The target is RidA, an enamine deaminase from Alphaproteobacteria. The site is a largely helical patch of its surface, where hydrophobic side chains lie among charged and polar ones, with loops along the edges.

Target sequence: MPLSRGVAAGGFIFVSGQLGFGPDGELVEGGVSVQTQKTLLNIEAILQQAGATLDDVVKVTGWLASETDFPLFNEVYGAFFKFSPPARSMVVSKLLIPGALVELEAVAVCKT

The starting design, an 84-residue minibinder: SRARREFRRKARALVDARAAKAEEAGELDETFAEVLEEALELVFEGDLEKALGVFLEELTPKQRKMFYGLMREFSQAQFAKDAQ

Predicted complex (target, then binder):
Amino acid sequence: MPLSRGVAAGGFIFVSGQLGFGPDGELVEGGVSVQTQKTLLNIEAILQQAGATLDDVVKVTGWLASETDFPLFNEVYGAFFKFSPPARSMVVSKLLIPGALVELEAVAVCKT
Amino acid sequence: SRARREFRRKARALVDARAAKAEEAGELDETFAEVLEEALELVFEGDLEKALGVFLEELTPKQRKMFYGLMREFSQAQFAKDAQ
Repeated sequence: MPLSRGVAAGGFIFVSGQLGFGPDGELVEGGVSVQTQKTLLNIEAILQQAGATLDDVVKVTGWLASETDFPLFNEVYGAFFKFSPPARSMVVSKLLIPGALVELEAVAVCKT
Repeated sequence: SRARREFRRKARALVDARAAKAEEAGELDETFAEVLEEALELVFEGDLEKALGVFLEELTPKQRKMFYGLMREFSQAQFAKDAQ
């Protein structure tokens, strides 16, 4: 795919939209709760390569396949962003990967 | 390997700390205690993600929030192991 997973520029780290792919390259089973958890952990894994974590995220943009999943998505999301949650935009949209329920992208501040 | 032994010690410590926090909060029932121990065994085997959906359905909303925290800590520890 013609994209980088993460790009550092201007004091920020831009993380490409992530999905709930497990280590086998398949979407994780368990619905939006498990896909959201995995998506957030995939974002953190990219940030950690640049010395950052989810605690450094200042903006999240997200897409949900269905509005009825928002309460379960939000439960998981809130557990990862308890204290100083980033600015956030969320919309409902058809996602490009079959079976995907959630896609998130993030912007974090570089720690150095 | 040394990295694997350190990960195993770290993962046990993370589970024990999570169980202690759950007990202090009045959230550590038999179900949650069993889920925590099963998660520890599965993270060693690399199979944890296949069981997550079942675990989450067995837990209350408050227990799930605590469990998500443990999953994040496992992922951070796994990254540290893989970087060695």

All structures and binding outcomes described here are computed predictions, not measurements.

At the start, the binder's fourth helix supplies most of the interface. Its Tyr68 lies against the target's Val76, Ala79 and Phe80, its Arg72 pairs with the target's Glu44 and Asp55, and its Phe79 rests on the target's Gln48 and Gln49. From the third helix, Glu49 and Leu52 reach the target's Lys38 and Val34, respectively. Each round is judged against the incumbent, the best design so far.

Round 1 makes the change D47L in a binder loop, which is predicted to impair binding severely. Asp47 has no lasting contact with the target, yet the leucine variant cannot be placed on the site with confidence. The contacts do not explain this, though aspartate often stabilizes turns and helix starts and may do so here. The starting design remains the incumbent.

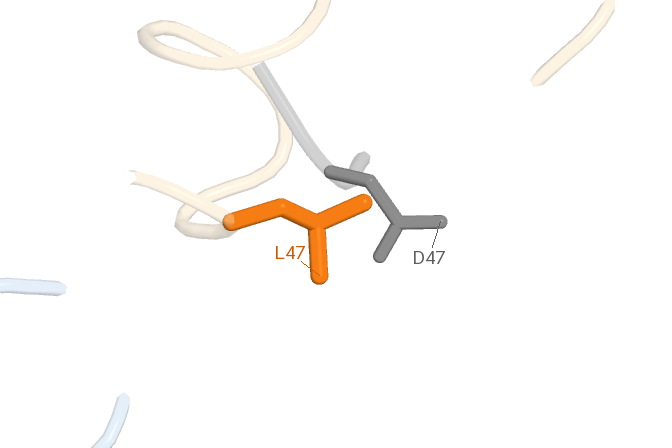
The binder's D47L change, with the old side chain gray and the new one orange; target residues, blue in close-ups, are too distant to appear. Throughout, dashed lines are the polar contacts of just the one model drawn; the text goes by what most predictions agree on, which may be fewer bonds.

Round 2 tries E49A in the third helix, and predicted binding improves. The glutamate's salt bridge to the target's Lys38 disappears, and alanine only grazes the target's Pro23 and Val28. Meanwhile the binder's Leu52 settles against the target's Gln37 and Lys38 and gains a backbone hydrogen bond with Gln37. This closer seating may outweigh the lost bridge, along with the packing that binder Tyr68 gives up at target Phe80 and binder Met71 at target Gln37. E49A is carried forward.

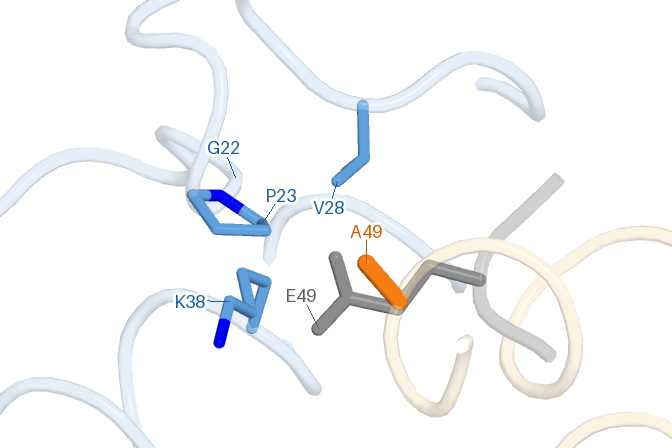
E49A beside the target's Gly22, Pro23, Val28 and Lys38.

In round 3, F79R, near the end of the fourth helix, is predicted to impair binding. Phenylalanine lies against the target's Gln48 and Gln49. Arginine leaves Gln49, touches Ala45, hydrogen-bonds to Gln48 and forms a salt bridge with Glu44. That target glutamate is already paired with the binder's Arg72, so the new polar contacts may not repay the loss of the ring's packing. Phe79 stays.

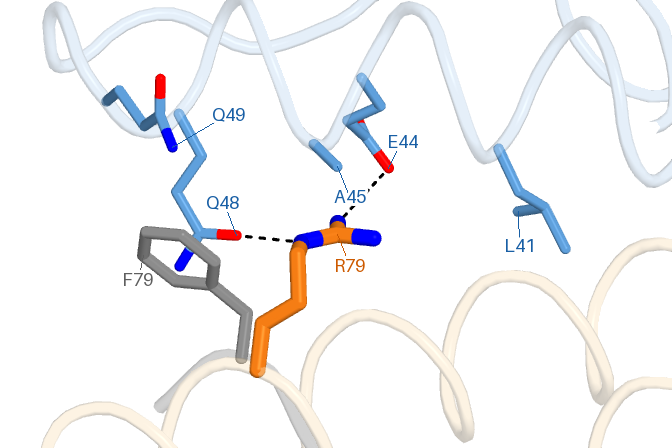
F79R with the target's Leu41, Glu44, Ala45, Gln48 and Gln49.

Round 4 combines A49K, L52M, R64M and Y68I, a set predicted to impair binding greatly. No reliable binding mode emerges, so only the old contacts offer clues. Methionine cannot replace binder Arg64's salt bridge to the target's Glu75, nor isoleucine binder Tyr68's hydrogen bond to the same residue. The set also alters the binder's well-seated Leu52 and puts a positive charge near the target's Lys38. Any of these could contribute, and none is kept.

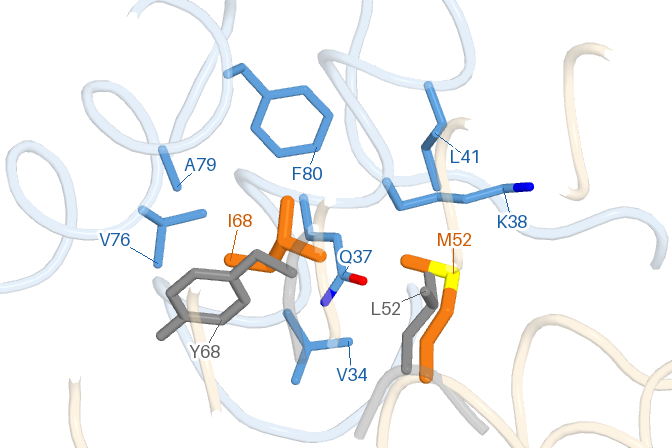
Y68I and L52M among target residues including Val34, Gln37, Lys38, Val76 and Phe80.

Round 5 brings L52I, K65Y, R72Y and F79V, and predicted binding is again sharply impaired. The variant's position on the target is uncertain. In the incumbent, Arg72 runs across the target's Leu41, Leu54 and Phe80 and pairs with Glu44 and Asp55, whose charges tyrosine cannot complement. Isoleucine and valine also branch close to the backbone, which tends to suit helices less well. These effects cannot be separated, and the incumbent stands.

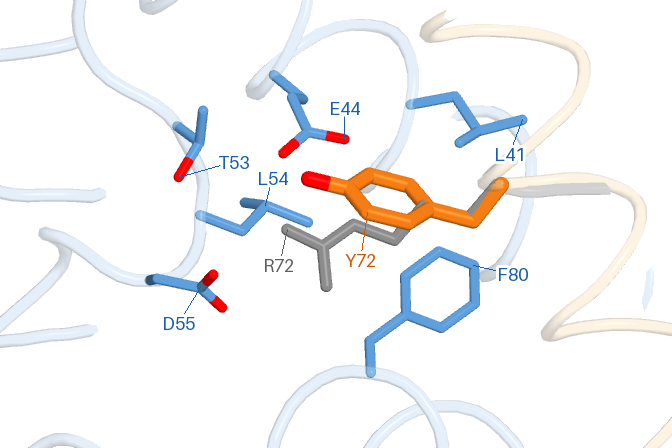
R72Y, laid onto the earlier design's pose, with the target's Leu41, Glu44, Leu54, Asp55 and Phe80.

L52N, Y68F and M71Y make up round 6 and are predicted to impair binding heavily. No dependable complex results. Asparagine puts a short polar group where the binder's Leu52 meets the target's Val34 and Leu41, and phenylalanine lacks the hydroxyl that binder Tyr68 offers to the target's Glu75. A bulky ring also replaces binder Met71, which only skims the target's Gln37 and Leu41. Each is a plausible cost, and all are dropped.

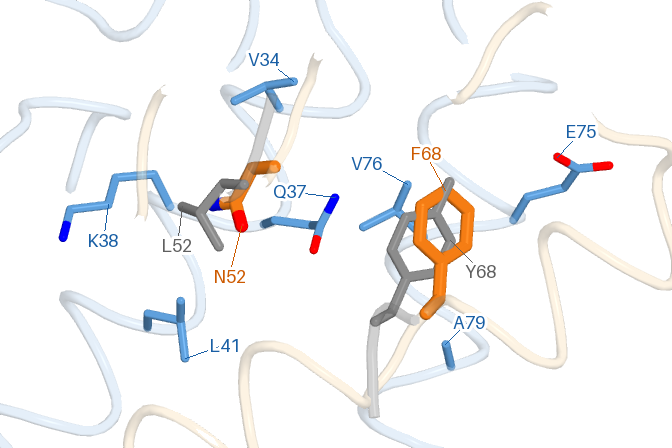
Y68F and L52N with target residues including Val34, Gln37, Leu41, Glu75 and Val76.

Round 7 tests F79Y, which leaves predicted binding essentially unchanged. Tyrosine keeps the ring against the target's Gln48 and Gln49 and adds hydrogen bonding to their backbone. Such bonds may do little more than replace those made with water. Read beside round 3, this suggests that packing matters more here than extra polar contacts. The incumbent keeps Phe79.

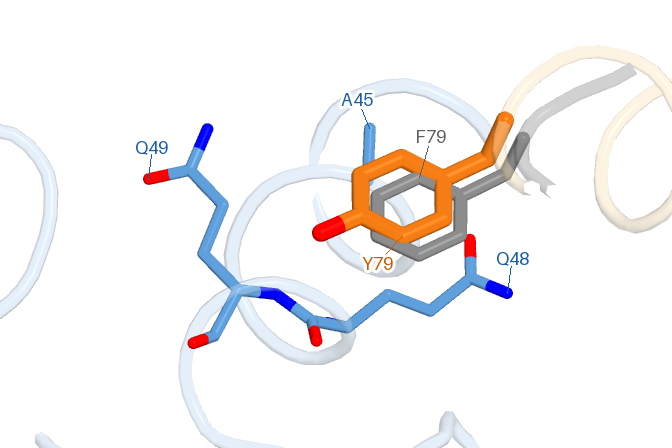
F79Y next to the target's Ala45, Gln48 and Gln49.

Round 8 applies L52Y, R64L, K65L and F79T, with a large predicted impairment of binding. The variant finds no convincing placement. Tyrosine may be too large for the space that binder Leu52 fills among the target's Val34, Gln37, Lys38 and Leu41. R64L removes the charge that pairs with the target's Glu75, and threonine offers its Gln48 and Gln49 less surface than phenylalanine does. No single cause is isolated, and the set is discarded.

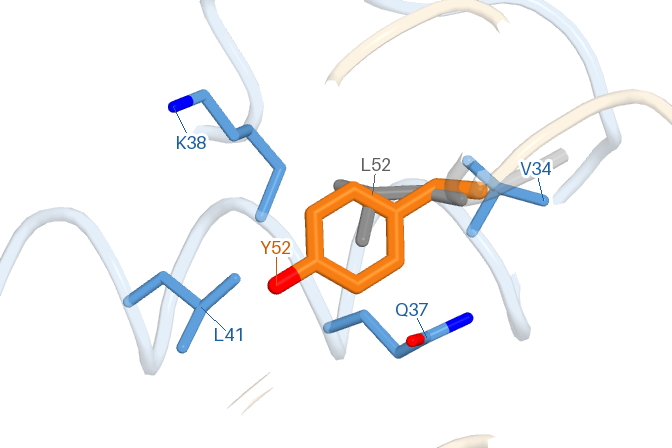
L52Y, superimposed on the earlier design's pose, with the target's Val34, Gln37, Lys38 and Leu41.

In round 9, the first-helix change L14A is predicted to improve binding. Neither leucine nor alanine holds a contact with the target, so the interface gives no explanation. Alanine favors helices, and a smaller side chain might adjust how the binder's helices fit together, but that is conjecture. Ala14 joins Ala49 in the incumbent.

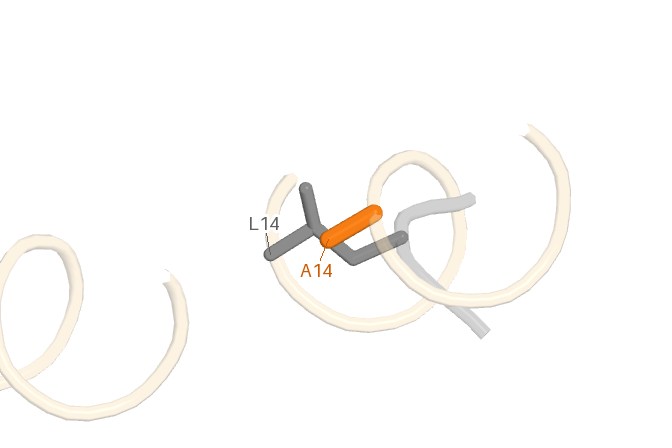
L14A in the binder, with no target residue near enough to draw.

Round 10 introduces A20R, A49E, F67Y and A80E, which together are predicted to improve binding. Only the restored Glu49 engages the target, pairing with Lys38 again and lying against Pro23 and Val28. Elsewhere, binder Leu52 loses touch with target Leu41. It is tempting to credit the salt bridge, but removing this same glutamate is favorable in round 2. Its value may depend on the rest of the binder, or the gain may come from the other changes. All four are carried forward.

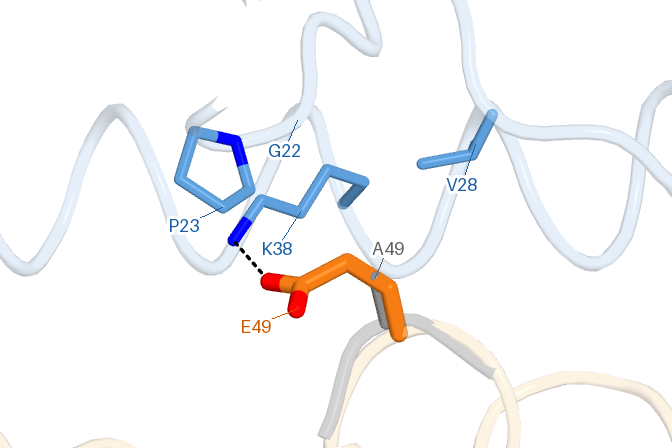
A49E with the target's Gly22, Pro23, Val28 and Lys38.

With R18F, E49R, R64K and F79L, round 11 is predicted to impair binding drastically. The resulting complex is too uncertain to read. R18F removes a positive charge near the target's Lys82, which might be expected to help, but E49R turns an attraction to the target's Lys38 into a likely repulsion. Lysine at binder position 64 may also reach the target's Glu75 less well than arginine. The charge reversal is a reasonable suspect, though it is not tested alone. The incumbent is unchanged.

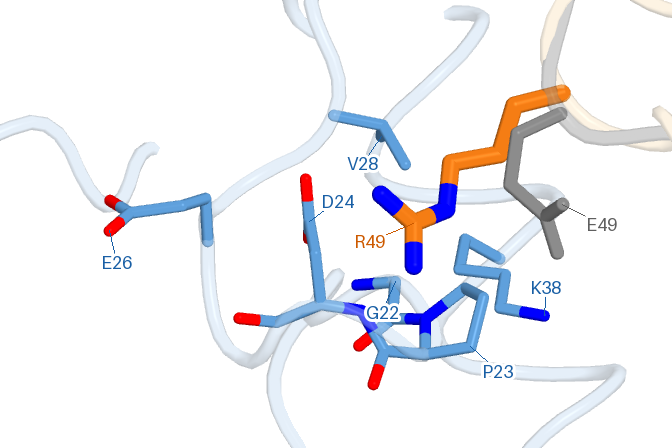
E49R, laid onto the earlier design's pose, near the target's Pro23, Asp24, Glu26, Val28 and Lys38.

Round 12 makes Q76R in the fourth helix and is predicted to impair binding. The binder's Gln76 lies against the target's Glu44 and hydrogen-bonds to it. Arginine still touches Glu44 and extends to the target's Gln48, but it loses the hydrogen bond and forms no salt bridge in return. The shorter, neutral amide seems better placed, perhaps also because binder Arg72 already puts a positive charge one turn away. Gln76 is retained.

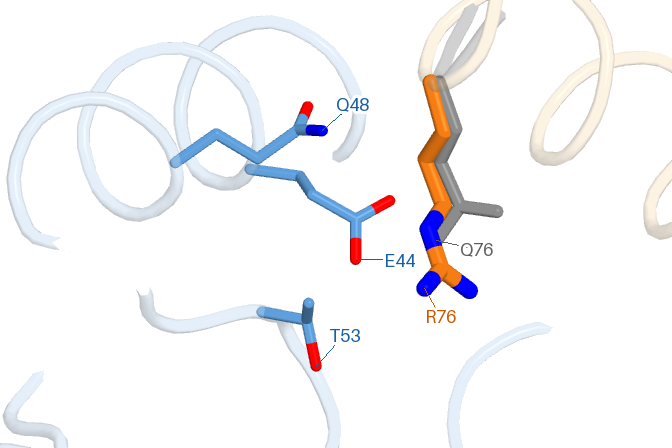
Q76R beside the target's Glu44, Gln48 and Thr53.

Round 13 puts G53F into the third helix, and predicted binding is strongly impaired. Glycine just brushes the target's Val34, whereas phenylalanine presses against Glu29, Gly30 and Val34. At the same time, binder Tyr68 loses its packing against target Glu75. The ring may act as a wedge where the helix approaches the target closely, adding local contact while disturbing the wider fit. The binder keeps Gly53.

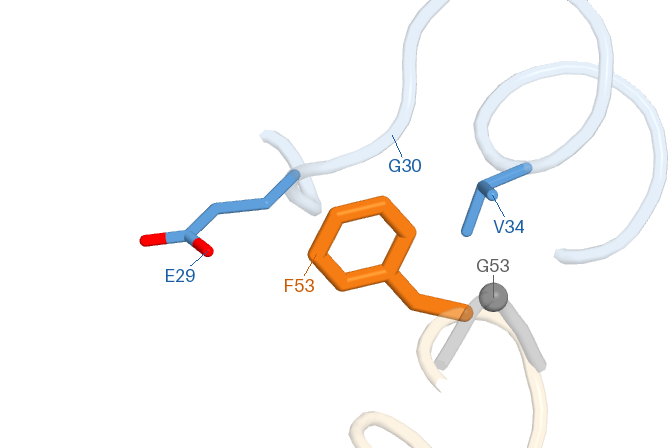
G53F with the target's Glu29, Gly30 and Val34.

K21E, K65P and F79L, in round 14, are predicted to improve binding. Where the binder's Lys21 has no regular partner, Glu21 forms a salt bridge with the target's Lys82, bringing the first helix into the interface. Binder Pro65, like the lysine before it, makes only glancing contact. Binder Leu79 stays on the target's Gln48 and exchanges Gln49 for Ala45, while binder Arg72 loses packing against target Glu44 but keeps the charge pairing. The new bridge is an appealing explanation, although no change is isolated. F79L also appears in round 11, which shows how little a group's result says about one member. All three enter the incumbent.

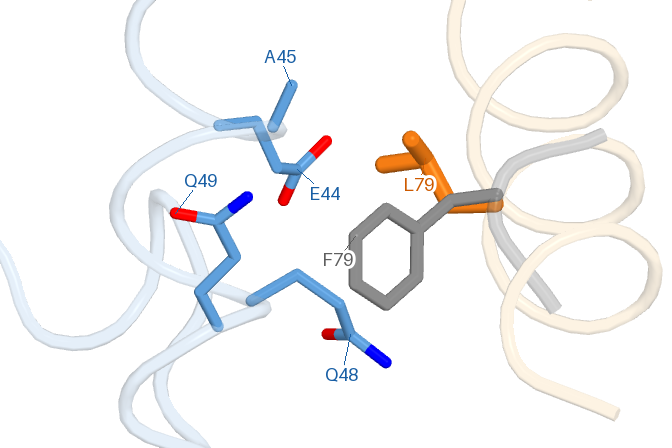
F79L alongside the target's Glu44, Ala45, Gln48 and Gln49.

Round 15 tries L52Q alone, and the prediction is a severe impairment of binding. Glutamine preserves the contact and backbone hydrogen bond with the target's Gln37 but gives up leucine's packing against Val34 and Lys38. The bridge from binder Glu21 to target Lys82 goes too. Nonpolar contact with the valine and the lysine's hydrocarbon stem thus appears to help seat the whole binder. Leu52 remains.

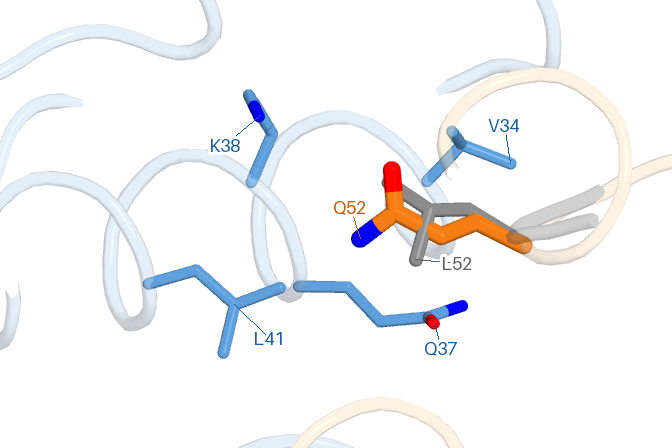
L52Q among the target's Val34, Gln37, Lys38 and Leu41.

In round 16, R72L is predicted to impair binding greatly. Leucine still touches the target's Leu41 and Phe80, but it misses Leu54 and cannot pair with Glu44 or Asp55. Binder Leu52 regains target Leu41, while binder Glu21 loses target Lys82. Arginine probably suits this spot because its long stem covers hydrophobic surface while its charged tip reaches the acids, and leucine does only part of that job. Arg72 is kept.

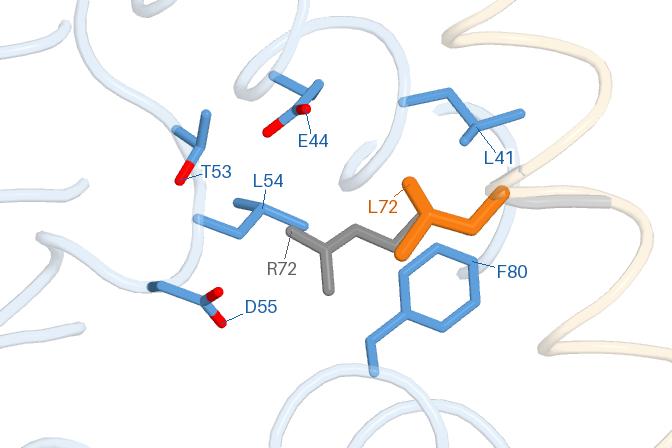
R72L with the target's Leu41, Glu44, Leu54, Asp55 and Phe80.

The best design overall is the incumbent from round 14, which is predicted to bind far better than the start and has a confidently modelled interface. It carries L14A, A20R, K21E, K65P, F67Y, F79L and A80E, with position 49 back at its original glutamate.

Final sequence: SRARREFRRKARAAVDARAREAEEAGELDETFAEVLEEALELVFEGDLEKALGVFLEELTPKQRPMYYGLMREFSQAQLEKDAQ

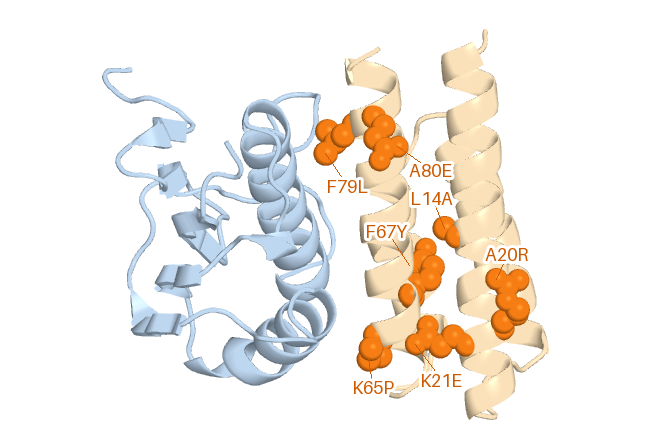
The whole final complex, with the target pale blue, the binder pale orange and the side chains that differ from the start shown as orange spheres.

The predictions favor a binder anchored by Leu52 and Arg72: an aliphatic side chain against the target's Val34, Gln37 and Lys38, and a long, positive one crossing its Leu41, Leu54 and Phe80 to reach Glu44 and Asp55. Beside these, they favor a neutral hydrogen-bond donor at binder position 76 for the target's Glu44, and little bulk at position 53. Binder position 79 suits an uncharged packing residue against the target's Gln48, whether phenylalanine, tyrosine or, as part of a group, leucine.

The binder's Tyr68 and Arg64, both engaging the target's Glu75, are worth keeping, though they are only ever replaced alongside other changes. Glutamates at binder positions 21 and 49 complement the target's Lys82 and Lys38, but neither is shown to help alone, and alanine also serves at 49. Positions away from the interface matter too, with alanine favored over leucine at 14. The predictions argue against leucine at binder positions 47 and 72, glutamine at 52, a large ring at 53, arginine at 76 or 79 and, less certainly, a positive charge at 49.